# Side chains at a minibinder interface with a homing endonuclease

One leucine stood out at this site: it sat at the beginning of a target helix and was touched by both helices of a 65-residue minibinder. The target was a homing endonuclease LAGLIDADG domain-containing protein from the Microgenomates group, and the sequence used may be just one domain of it. All structures and outcomes described here were computed, and none was measured.

Target sequence: MNKLNPDYICGLVDGEGCFCVSISKHKTKRLGFDPRLIFEIEMIIEDKPLLETLQTTLKCGNIYILNYKRYGWRPHVKFAVKSYKDISKIIIPFFRKYPLQSKKKKDFEYFRQAYEIFEKKEHLTLEGLTKLREIQSKMNLRNKLKQSSARVRENRVPGGERSFIQQ

Starting binder sequence: MLKAEEGKEIYNEAQLEIATAFFKKAKELGLENDEETKKKMKEMEKEMLKDRKEWLKLIKEEKKQ

The predicted pose of the binder on its target:
Amino acid sequence: MNKLNPDYICGLVDGEGCFCVSISKHKTKRLGFDPRLIFEIEMIIEDKPLLETLQTTLKCGNIYILNYKRYGWRPHVKFAVKSYKDISKIIIPFFRKYPLQSKKKKDFEYFRQAYEIFEKKEHLTLEGLTKLREIQSKMNLRNKLKQSSARVRENRVPGGERSFIQQ
Amino acid sequence: MLKAEEGKEIYNEAQLEIATAFFKKAKELGLENDEETKKKMKEMEKEMLKDRKEWLKLIKEEKKQ
């Protein structure tokens, strides 16, 4: 079948998905910053057909090959949705209709809060930009805590020290 | 030692961090929607736009040399 089930997509995103609020420097944007909403999934290169099927199913996003040769790693593949139109019309409605079940549910809530700022066009003002920076900071802290905990569990011998985990 | 373009970026980032800290404090005090808070945010925005114009002039002058 050339189309993924919505429940499967939610499971994939619960495991591998990333919601990102980005505020990058920009030479020509009005306040010198380019805020963006990004949804992405990165997997090892062998899973490229899966991400291609996801792209076809959602009818959005781009596929990138990531070269990690400088680290001695095999290539990865990334599915990314960066277009505000596709975030607004496809990604946000999809996860409203098919809610995530994991820790990623809270990340989507922050992502949705950021989306509301864009929807109101407030990201074009300094006040809106400070709100987005605050959301970004909260999401970045959560990502560090989740990565640290997962990396500790995966890379430790059995019976290793337990770290403090916050949701 | 910094080129004007690099100085602009450092200054611009600092302005955003100052504005973010101000708004975060206002929010903690329950003043997020207060008219004086909104007025200050607009004033900082206006200053930011003015400063960006001045930085662009410095960059243009640096390129002539």
């Amino acid at each position: 079948m050339n189309k993924l089930n919505p429940d499967y997509i939610c499971g994939l995103v619960d495991g591998e998905g990333c919601f990102c609020v980005s505020i990058s420097k920009h030479k020509t944007k009005r306040l010198g910053f380019d805020p963006r909403l990004i949804f992405e999934i990165e997997m090892i290169i062998e899973d490229k057909p899966l991400l291609e099927t996801l792209q076809t199913t959602l009818k959005c996003g781009n596929i990138y090959i990531l070269n990690y040769k400088r680290y001695g790693w095999r290539p990865h593949v990334k599915f990314a949705v960066k277009s505000y139109k596709d975030i607004s019309k496809i990604i946000i409605p999809f996860f409203r209709k098919y809610p995530l079940q994991s820790k990623k549910k809270k990340d989507f809530e922050y992502f949705r809060q950021a989306y509301e700022i864009f929807e109101k066009k407030e990201h074009l003002t300094l006040e809106g930009l400070t709100k987005l920076r605050e959301i970004q900071s909260k999401m970045n802290l959560r990502n560090k805590l989740k990565q640290s905990s997962a990396r500790v569990r995966e890379n430790r011998v059995p019976g290793g020290e337990r770290s403090f985990i916050q949701q | 030692m910094l080129k004007a373009e690099e100085g602009k970026e450092i200054y611009n980032e600092a302005q955003l961090e100052i504005a973010t800290a101000f708004f975060k404090k206002a929010k903690e005090l329950g003043l997020e929607n207060d008219e004086e808070t909104k007025k200050k945010m607009k004033e900082m925005e206006k200053e930011m736009l003015k400063d960006r114009k001045e930085w662009l002039k410095l960059i243009k002058e640096e390129k002539k040399q």

That leucine, L126, formed a hydrophobic surface with target L31, F33 and L129. Around it lay a basic stretch of the target, including K25, K27, K29 and R30, and the charged helical residues E127, K131, R133 and E134. Each variant below carried one swap in the parent sequence, meaning the best design up to that point.

## 1. E9S

Binder E9, in helix 1, rested against target K25 and was swapped for serine. All told, the E9S variant was predicted to bind the target more weakly. It could not be placed reliably on the target. Serine probably lacked both the reach and the negative charge that suited a neighbouring lysine. The parent sequence kept E9.

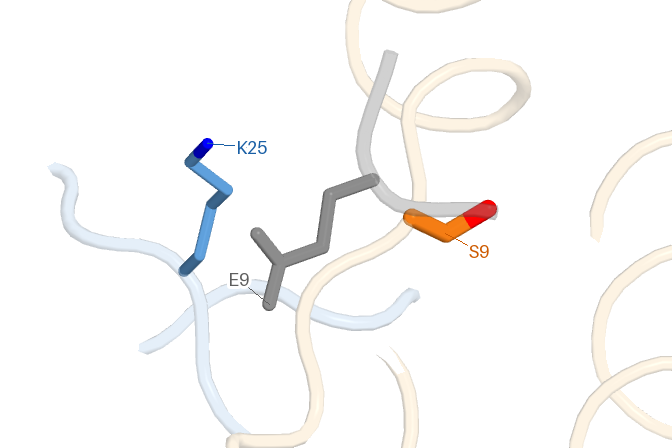
E9S beside target K25, with the old side chain in gray, the new one in orange and the target in blue. Throughout, dashed lines are the polar contacts of just the one model drawn; the text counts only contacts that most of the models share.

## 2. E32D

Binder E32 lay in a loop and only grazed target K131. Aspartate kept its charge on a side chain one carbon shorter. Against the parent sequence, the E32D variant lost heavily on predicted affinity. No dependable binding arrangement emerged, and so faint an original contact did not explain so large a loss. E32 stayed.

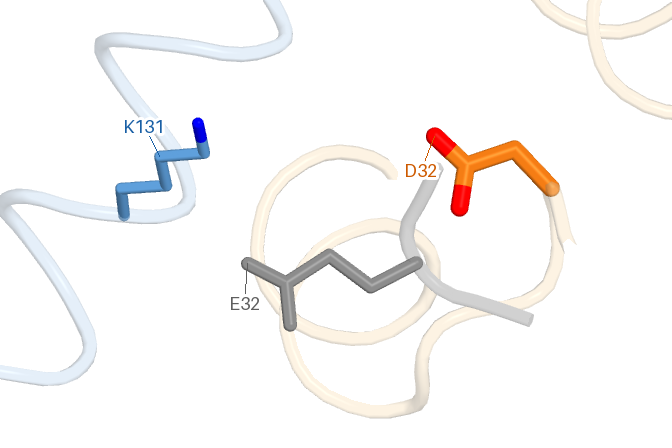
E32D near target K131, with the variant laid onto the earlier design's pose.

## 3. N12E

Binder N12, in helix 1, hydrogen-bonded to the backbone of target L31 and leaned on target F33. Here N12E raised predicted binding, and the variant became the parent sequence.

The glutamate kept the F33 contact without the hydrogen bond. Elsewhere, binder K38 gained a salt bridge to target E127, while binder R52 stopped packing against target L31. An added negative charge plausibly suited the basic target loop nearby, although E12 formed no salt bridge of its own.

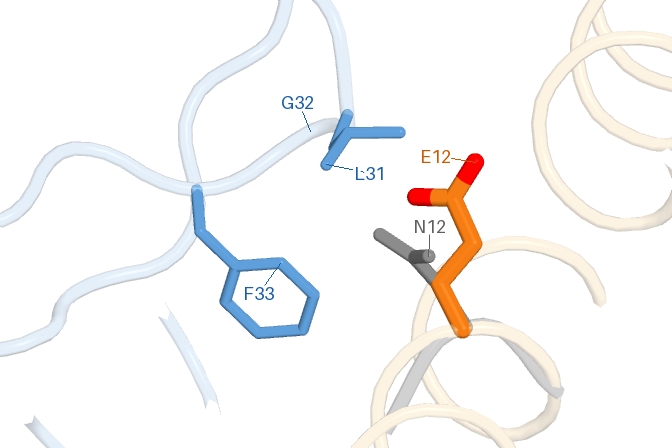
N12E with target L31, G32 and F33.

## 4. E9I

Binder E9, still lying against target K25, was swapped for isoleucine. Applied to the parent sequence, E9I disfavored modelled binding and was dropped. Isoleucine also touched K25, so contact alone seemed insufficient. A branched hydrocarbon could meet the lysine's carbon chain, but it offered nothing to complement the positive charge.

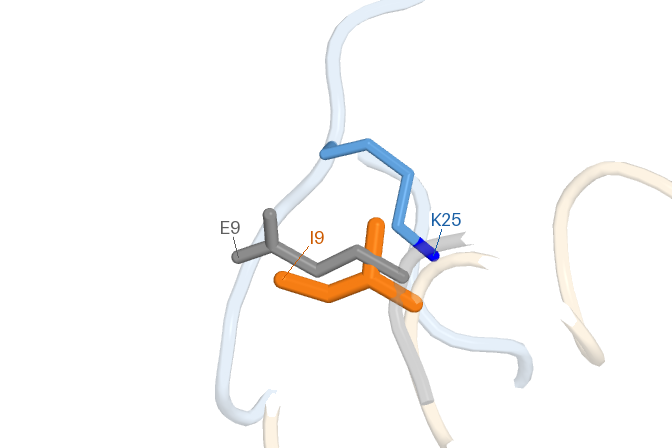
E9I with target K25.

## 5. E32D

The aspartate swap was now made in the binder carrying N12E, where loop residue E32 had no lasting contact with the target. All told, this variant was predicted to bind far more weakly, and it was discarded. Its position on the target was uncertain. The contacts gave no explanation, though an effect on the shape of the binder's own loop was possible.

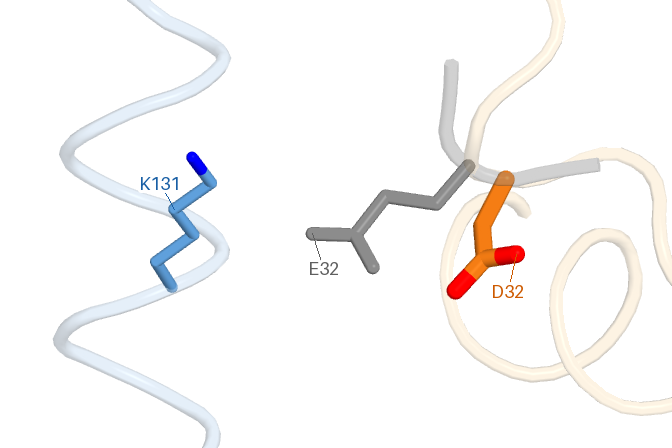
E32D and target K131, with the variant superimposed on the earlier design's pose.

## 6. M48H

Binder M48, in helix 2, sat against target L126 and was swapped for histidine. Against the parent sequence, the M48H variant lost by a wide margin on computed affinity. The prediction settled on no trustworthy complex. A flexible, nonpolar methionine probably fitted this hydrophobic surface in a way that a rigid, polar ring could not. M48 was retained.

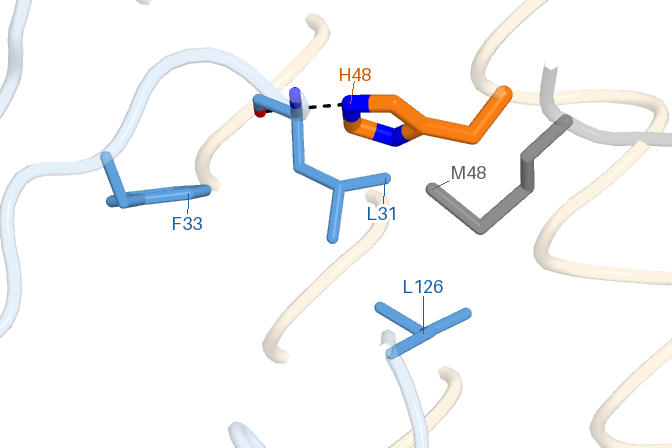
M48H among target L31, F33 and L126.

## 7. E45Y

Binder E45, in helix 2, formed a salt bridge with target R30, touched target T125 and L126, and hydrogen-bonded to the L126 backbone. Here E45Y sharply lowered predicted binding, so the glutamate stayed.

The variant had no reliable placement. The glutamate had linked the target's basic loop to its helix, and a bulky, neutral tyrosine probably could not supply the charge or the geometry for that role.

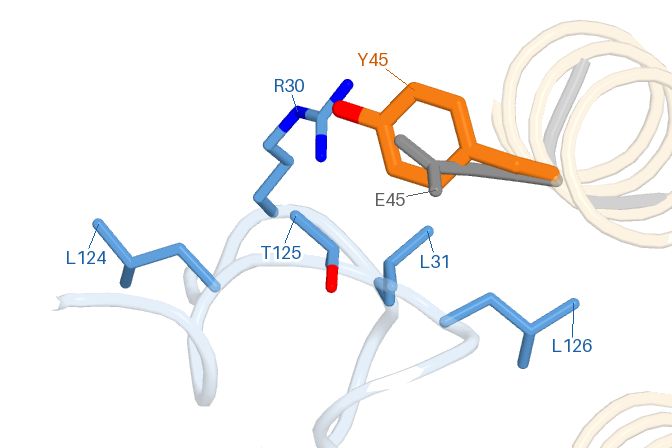
E45Y laid onto the earlier design's pose, with target R30, L31, T125 and L126.

## 8. E32R

Binder E32, with no persistent partner on the target, was swapped for arginine, reversing its charge. Applied to the parent sequence, E32R strongly disfavored predicted binding and was set aside. No convincing bound structure resulted. Repulsion from target K131 was conceivable, but aspartate had preserved the charge and also fared badly. The preference for glutamate remained unexplained by the contacts.

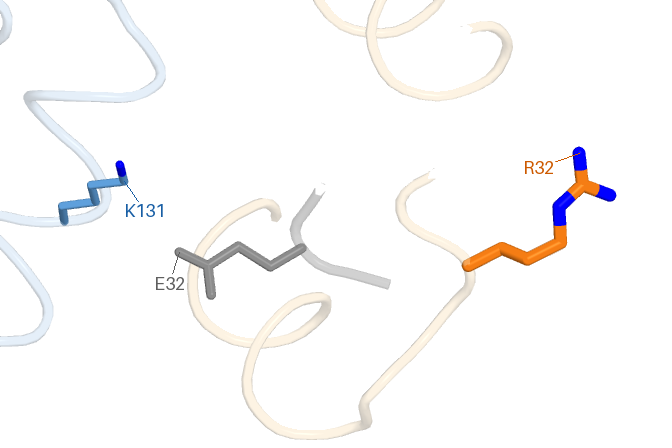
E32R near target K131, with the variant overlaid on the earlier design's pose.

## 9. E12K

Binder E12 lay against target F33 and was swapped for lysine. All told, the E12K variant was expected to bind the target much more weakly, and E12 was kept. The new contacts could not be assigned with confidence. A positive charge probably sat poorly beside the lysine-rich target loop, consistent with the earlier gain from placing an acid there.

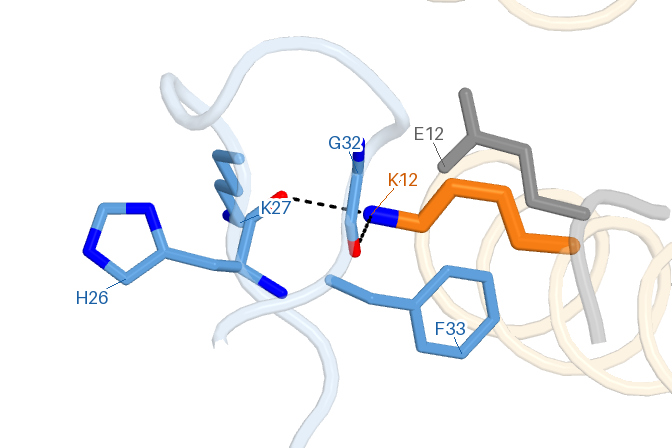
E12K with target H26, K27, G32 and F33.

## 10. R52Q

Binder R52, in helix 2, only brushed the target loop from K27 to R30. Against the parent sequence, the R52Q variant lost on predicted affinity and was not carried forward.

Glutamine hydrogen-bonded to the backbone of target K27 and K29, and binder L56 gained contact with target T28. Meanwhile, binder E13 lost its contact with target K25. That loss may have mattered, but the contacts did not clearly explain the result. New hydrogen bonds were no guarantee of a better design.

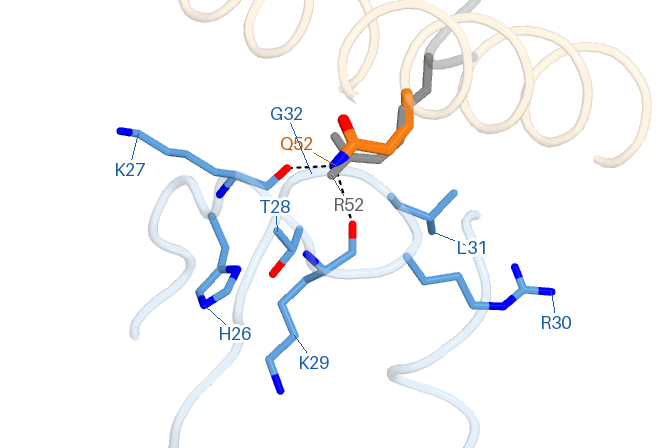
R52Q beside target residues H26 through G32.

## 11. E12T

Threonine replaced binder E12, the helix 1 neighbour of target F33. Here E12T greatly lowered modelled binding, and the parent sequence was unchanged. The variant's binding mode was unresolved. Threonine removed the charge, and its short, beta-branched side chain was less suited to a helix, so either property could have contributed.

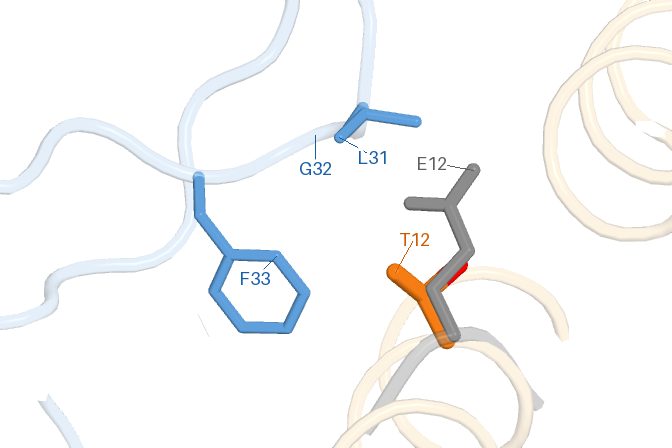
E12T with target L31, G32 and F33.

## 12. E13Q

Binder E13, in helix 1, touched target K25 and formed a salt bridge with target R133. Glutamine offered nearly the same shape without the charge. Applied to the parent sequence, E13Q disfavored computed binding. The K25 contact survived while the salt bridge disappeared, which pointed fairly directly to the value of charge pairing with R133. E13 remained.

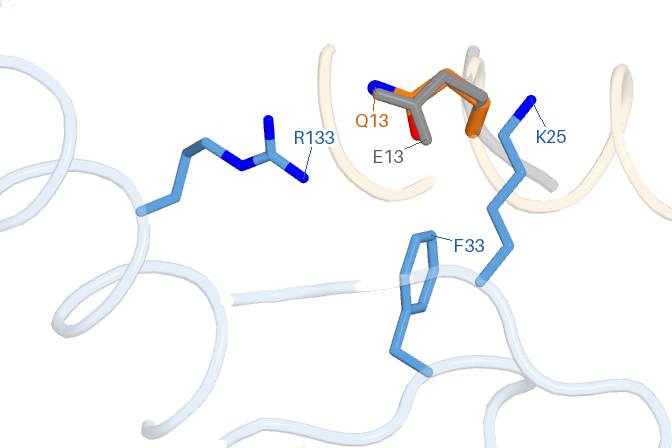
E13Q with target K25, F33 and R133.

## 13. K8L

Binder K8, in helix 1, made no sustained contact with the target and was swapped for leucine. All told, the K8L variant was predicted to bind the target more strongly, and the parent sequence became K8L/N12E.

Leucine made no sustained contact either, so interface contacts did not account for the gain. It may have stabilized the helix, or removing a positive charge may have eased the approach to a basic surface.

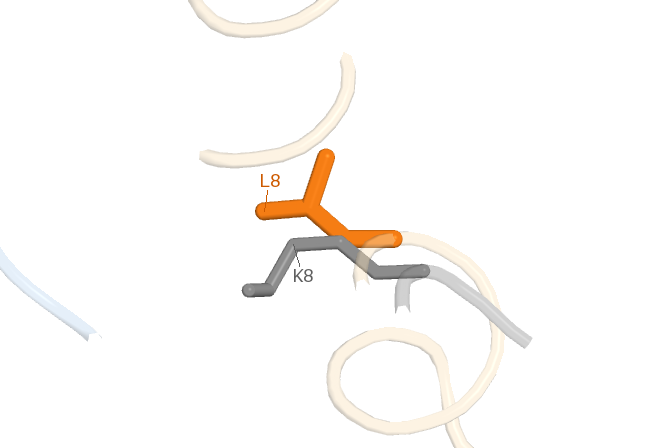
K8L, with no target residue close enough to be drawn.

## 14. E45W

Binder E45 paired with target R30, hydrogen-bonded to the target L126 backbone, and nestled against target L31, T125 and L126. Against the parent sequence, the E45W variant lost heavily on modelled affinity and was rejected. No credible docking arrangement was found. As with tyrosine, a large aromatic surface seemed a poor substitute for a well-placed carboxylate, even with leucines close by.

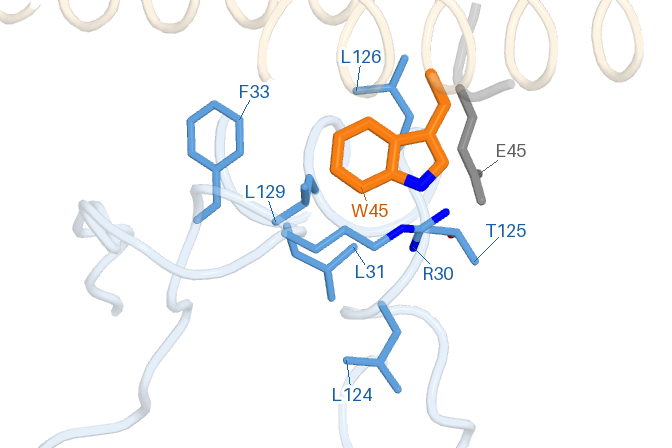
E45W among target R30, L31, F33, T125, L126 and L129.

## 15. E9S

Serine replaced binder E9 in the K8L/N12E background, where the glutamate still rested on target K25. Here E9S lowered predicted binding by a large amount, and E9 was kept. The serine scarcely reached K25. Together with the isoleucine result, this suggested that the position called for a long, acidic side chain.

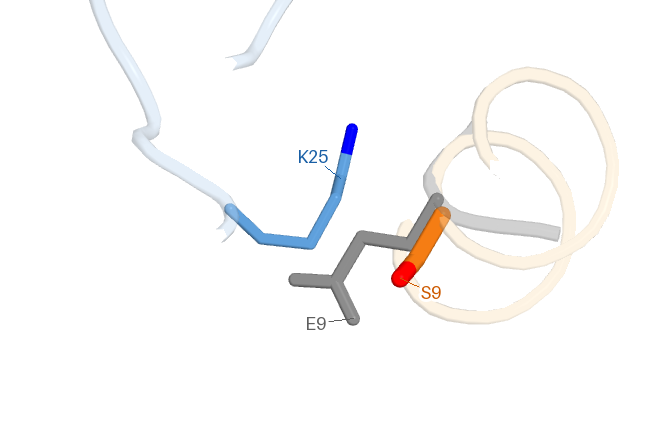
E9S with target K25.

## 16. R52H

Binder R52 now hydrogen-bonded to the backbone of target K27 and was swapped for histidine. Applied to the parent sequence, R52H strongly disfavored predicted binding, so arginine stayed.

Histidine kept the hydrogen bond and added packing against target K27, while binder L16 gained contact with target T130. These contacts did not explain the loss. Since glutamine had also fallen short, arginine's length or charge may have mattered.

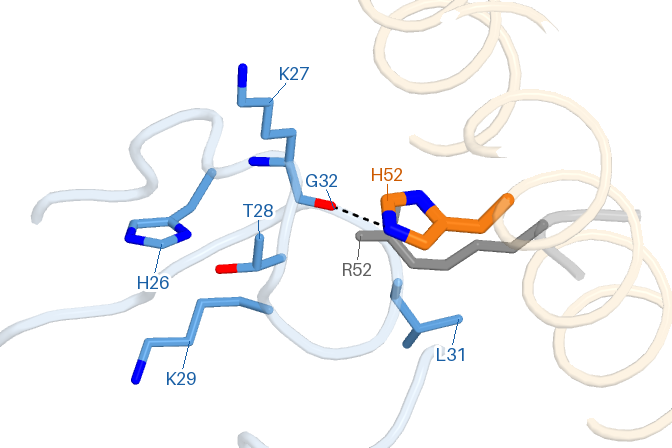
R52H with target H26, K27, T28, K29, L31 and G32.

## 17. F23M

Binder F23, in helix 1, pressed against target E127 and K131 and was swapped for methionine. All told, the F23M variant was computed to bind the target more strongly, and the swap joined the parent sequence.

Methionine touched target E127 and T130. Binder L16 also gained contact with T130, while binder M41 lost it. A flexible, nonpolar chain probably followed the surface of this target helix better than a rigid ring had.

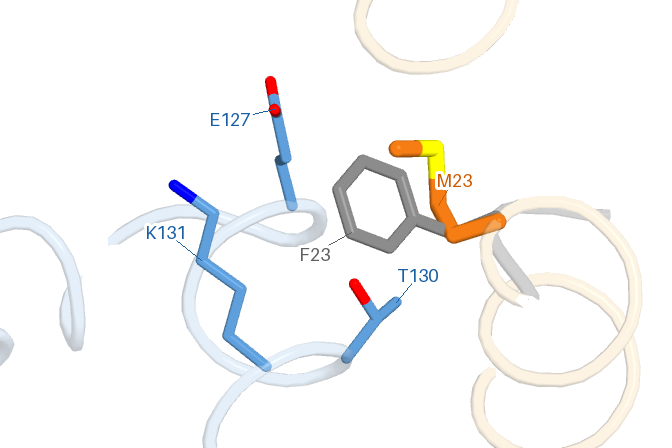
F23M with target E127, T130 and K131.

## 18. A19S

Binder A19, in helix 1, sat against target L126, and serine added a hydroxyl to this small side chain. Against the parent sequence, the A19S variant lost on expected affinity. Serine still touched L126, but binder M48 lost its contact with that leucine, and binder E45 lost its contact with target L31. The polar group may have unsettled the hydrophobic packing around it. A19 was retained.

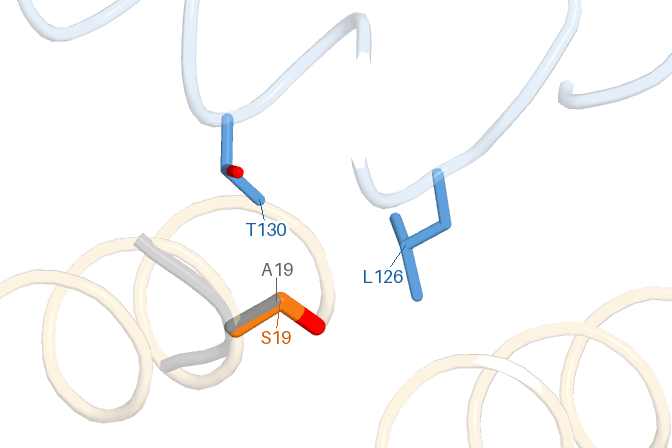
A19S with target L126 and T130.

## 19. M23H

Binder M23 lay across target E127 and T130 and was swapped for histidine. Here M23H lowered predicted binding, and methionine stayed.

Histidine touched target T130 and K131 and hydrogen-bonded to target E134, as did binder K24 through a backbone hydrogen bond. Binder K38 gained packing against target E127, but binder E32 came close to that same acid. Repulsion between the two glutamates, or the return of a rigid ring, may have outweighed the new bonds.

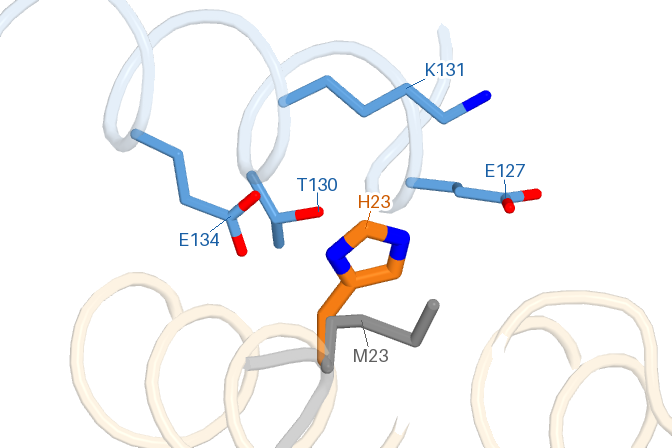
M23H with target E127, T130, K131 and E134.

## The resulting design

The best design overall was K8L/N12E/F23M. Its predicted binding was far better than that of the starting binder, and its interface was modelled with confidence.

Final binder sequence: MLKAEEGLEIYEEAQLEIATAFMKKAKELGLENDEETKKKMKEMEKEMLKDRKEWLKLIKEEKKQ

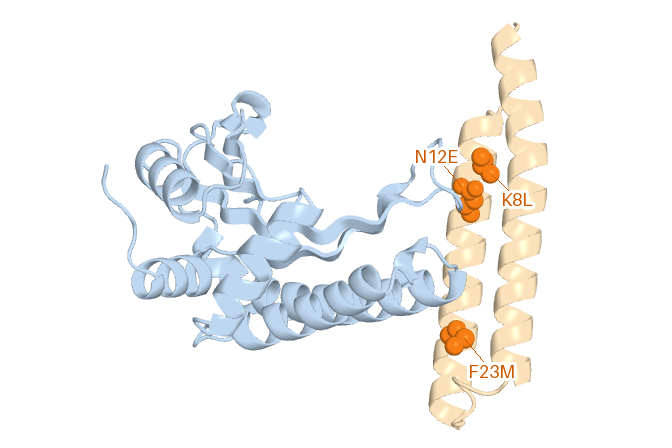
The whole final complex, with the target in pale blue, the binder in pale orange and the side chains changed by K8L/N12E/F23M as orange spheres.

## What this target wanted from a binder

The predictions favored a nonpolar centre. Binder L16, A19, M41, M48 and L49 covered target L31, F33, L126 and L129, although only A19 and M48 among them were tested. Alanine was preferred to serine at binder position 19, and methionine to histidine at 48. At position 23, methionine did better than either ring.

Around that centre, the predictions favored glutamates on the binder: E9 beside target K25, E12 against target F33, E13 paired with target R133, and E45 joining target R30 to the L126 backbone. They also favored binder R52 at the target loop, along with binder L8 and E32, for reasons the contacts did not reveal.

The swaps to avoid, by these predictions, were those that removed or reversed the interface acids, put large aromatics at binder position 45, brought polar groups against target L126, or shortened or reversed the charge of the binder's loop glutamate. Added hydrogen bonds alone did not signal better predicted binding.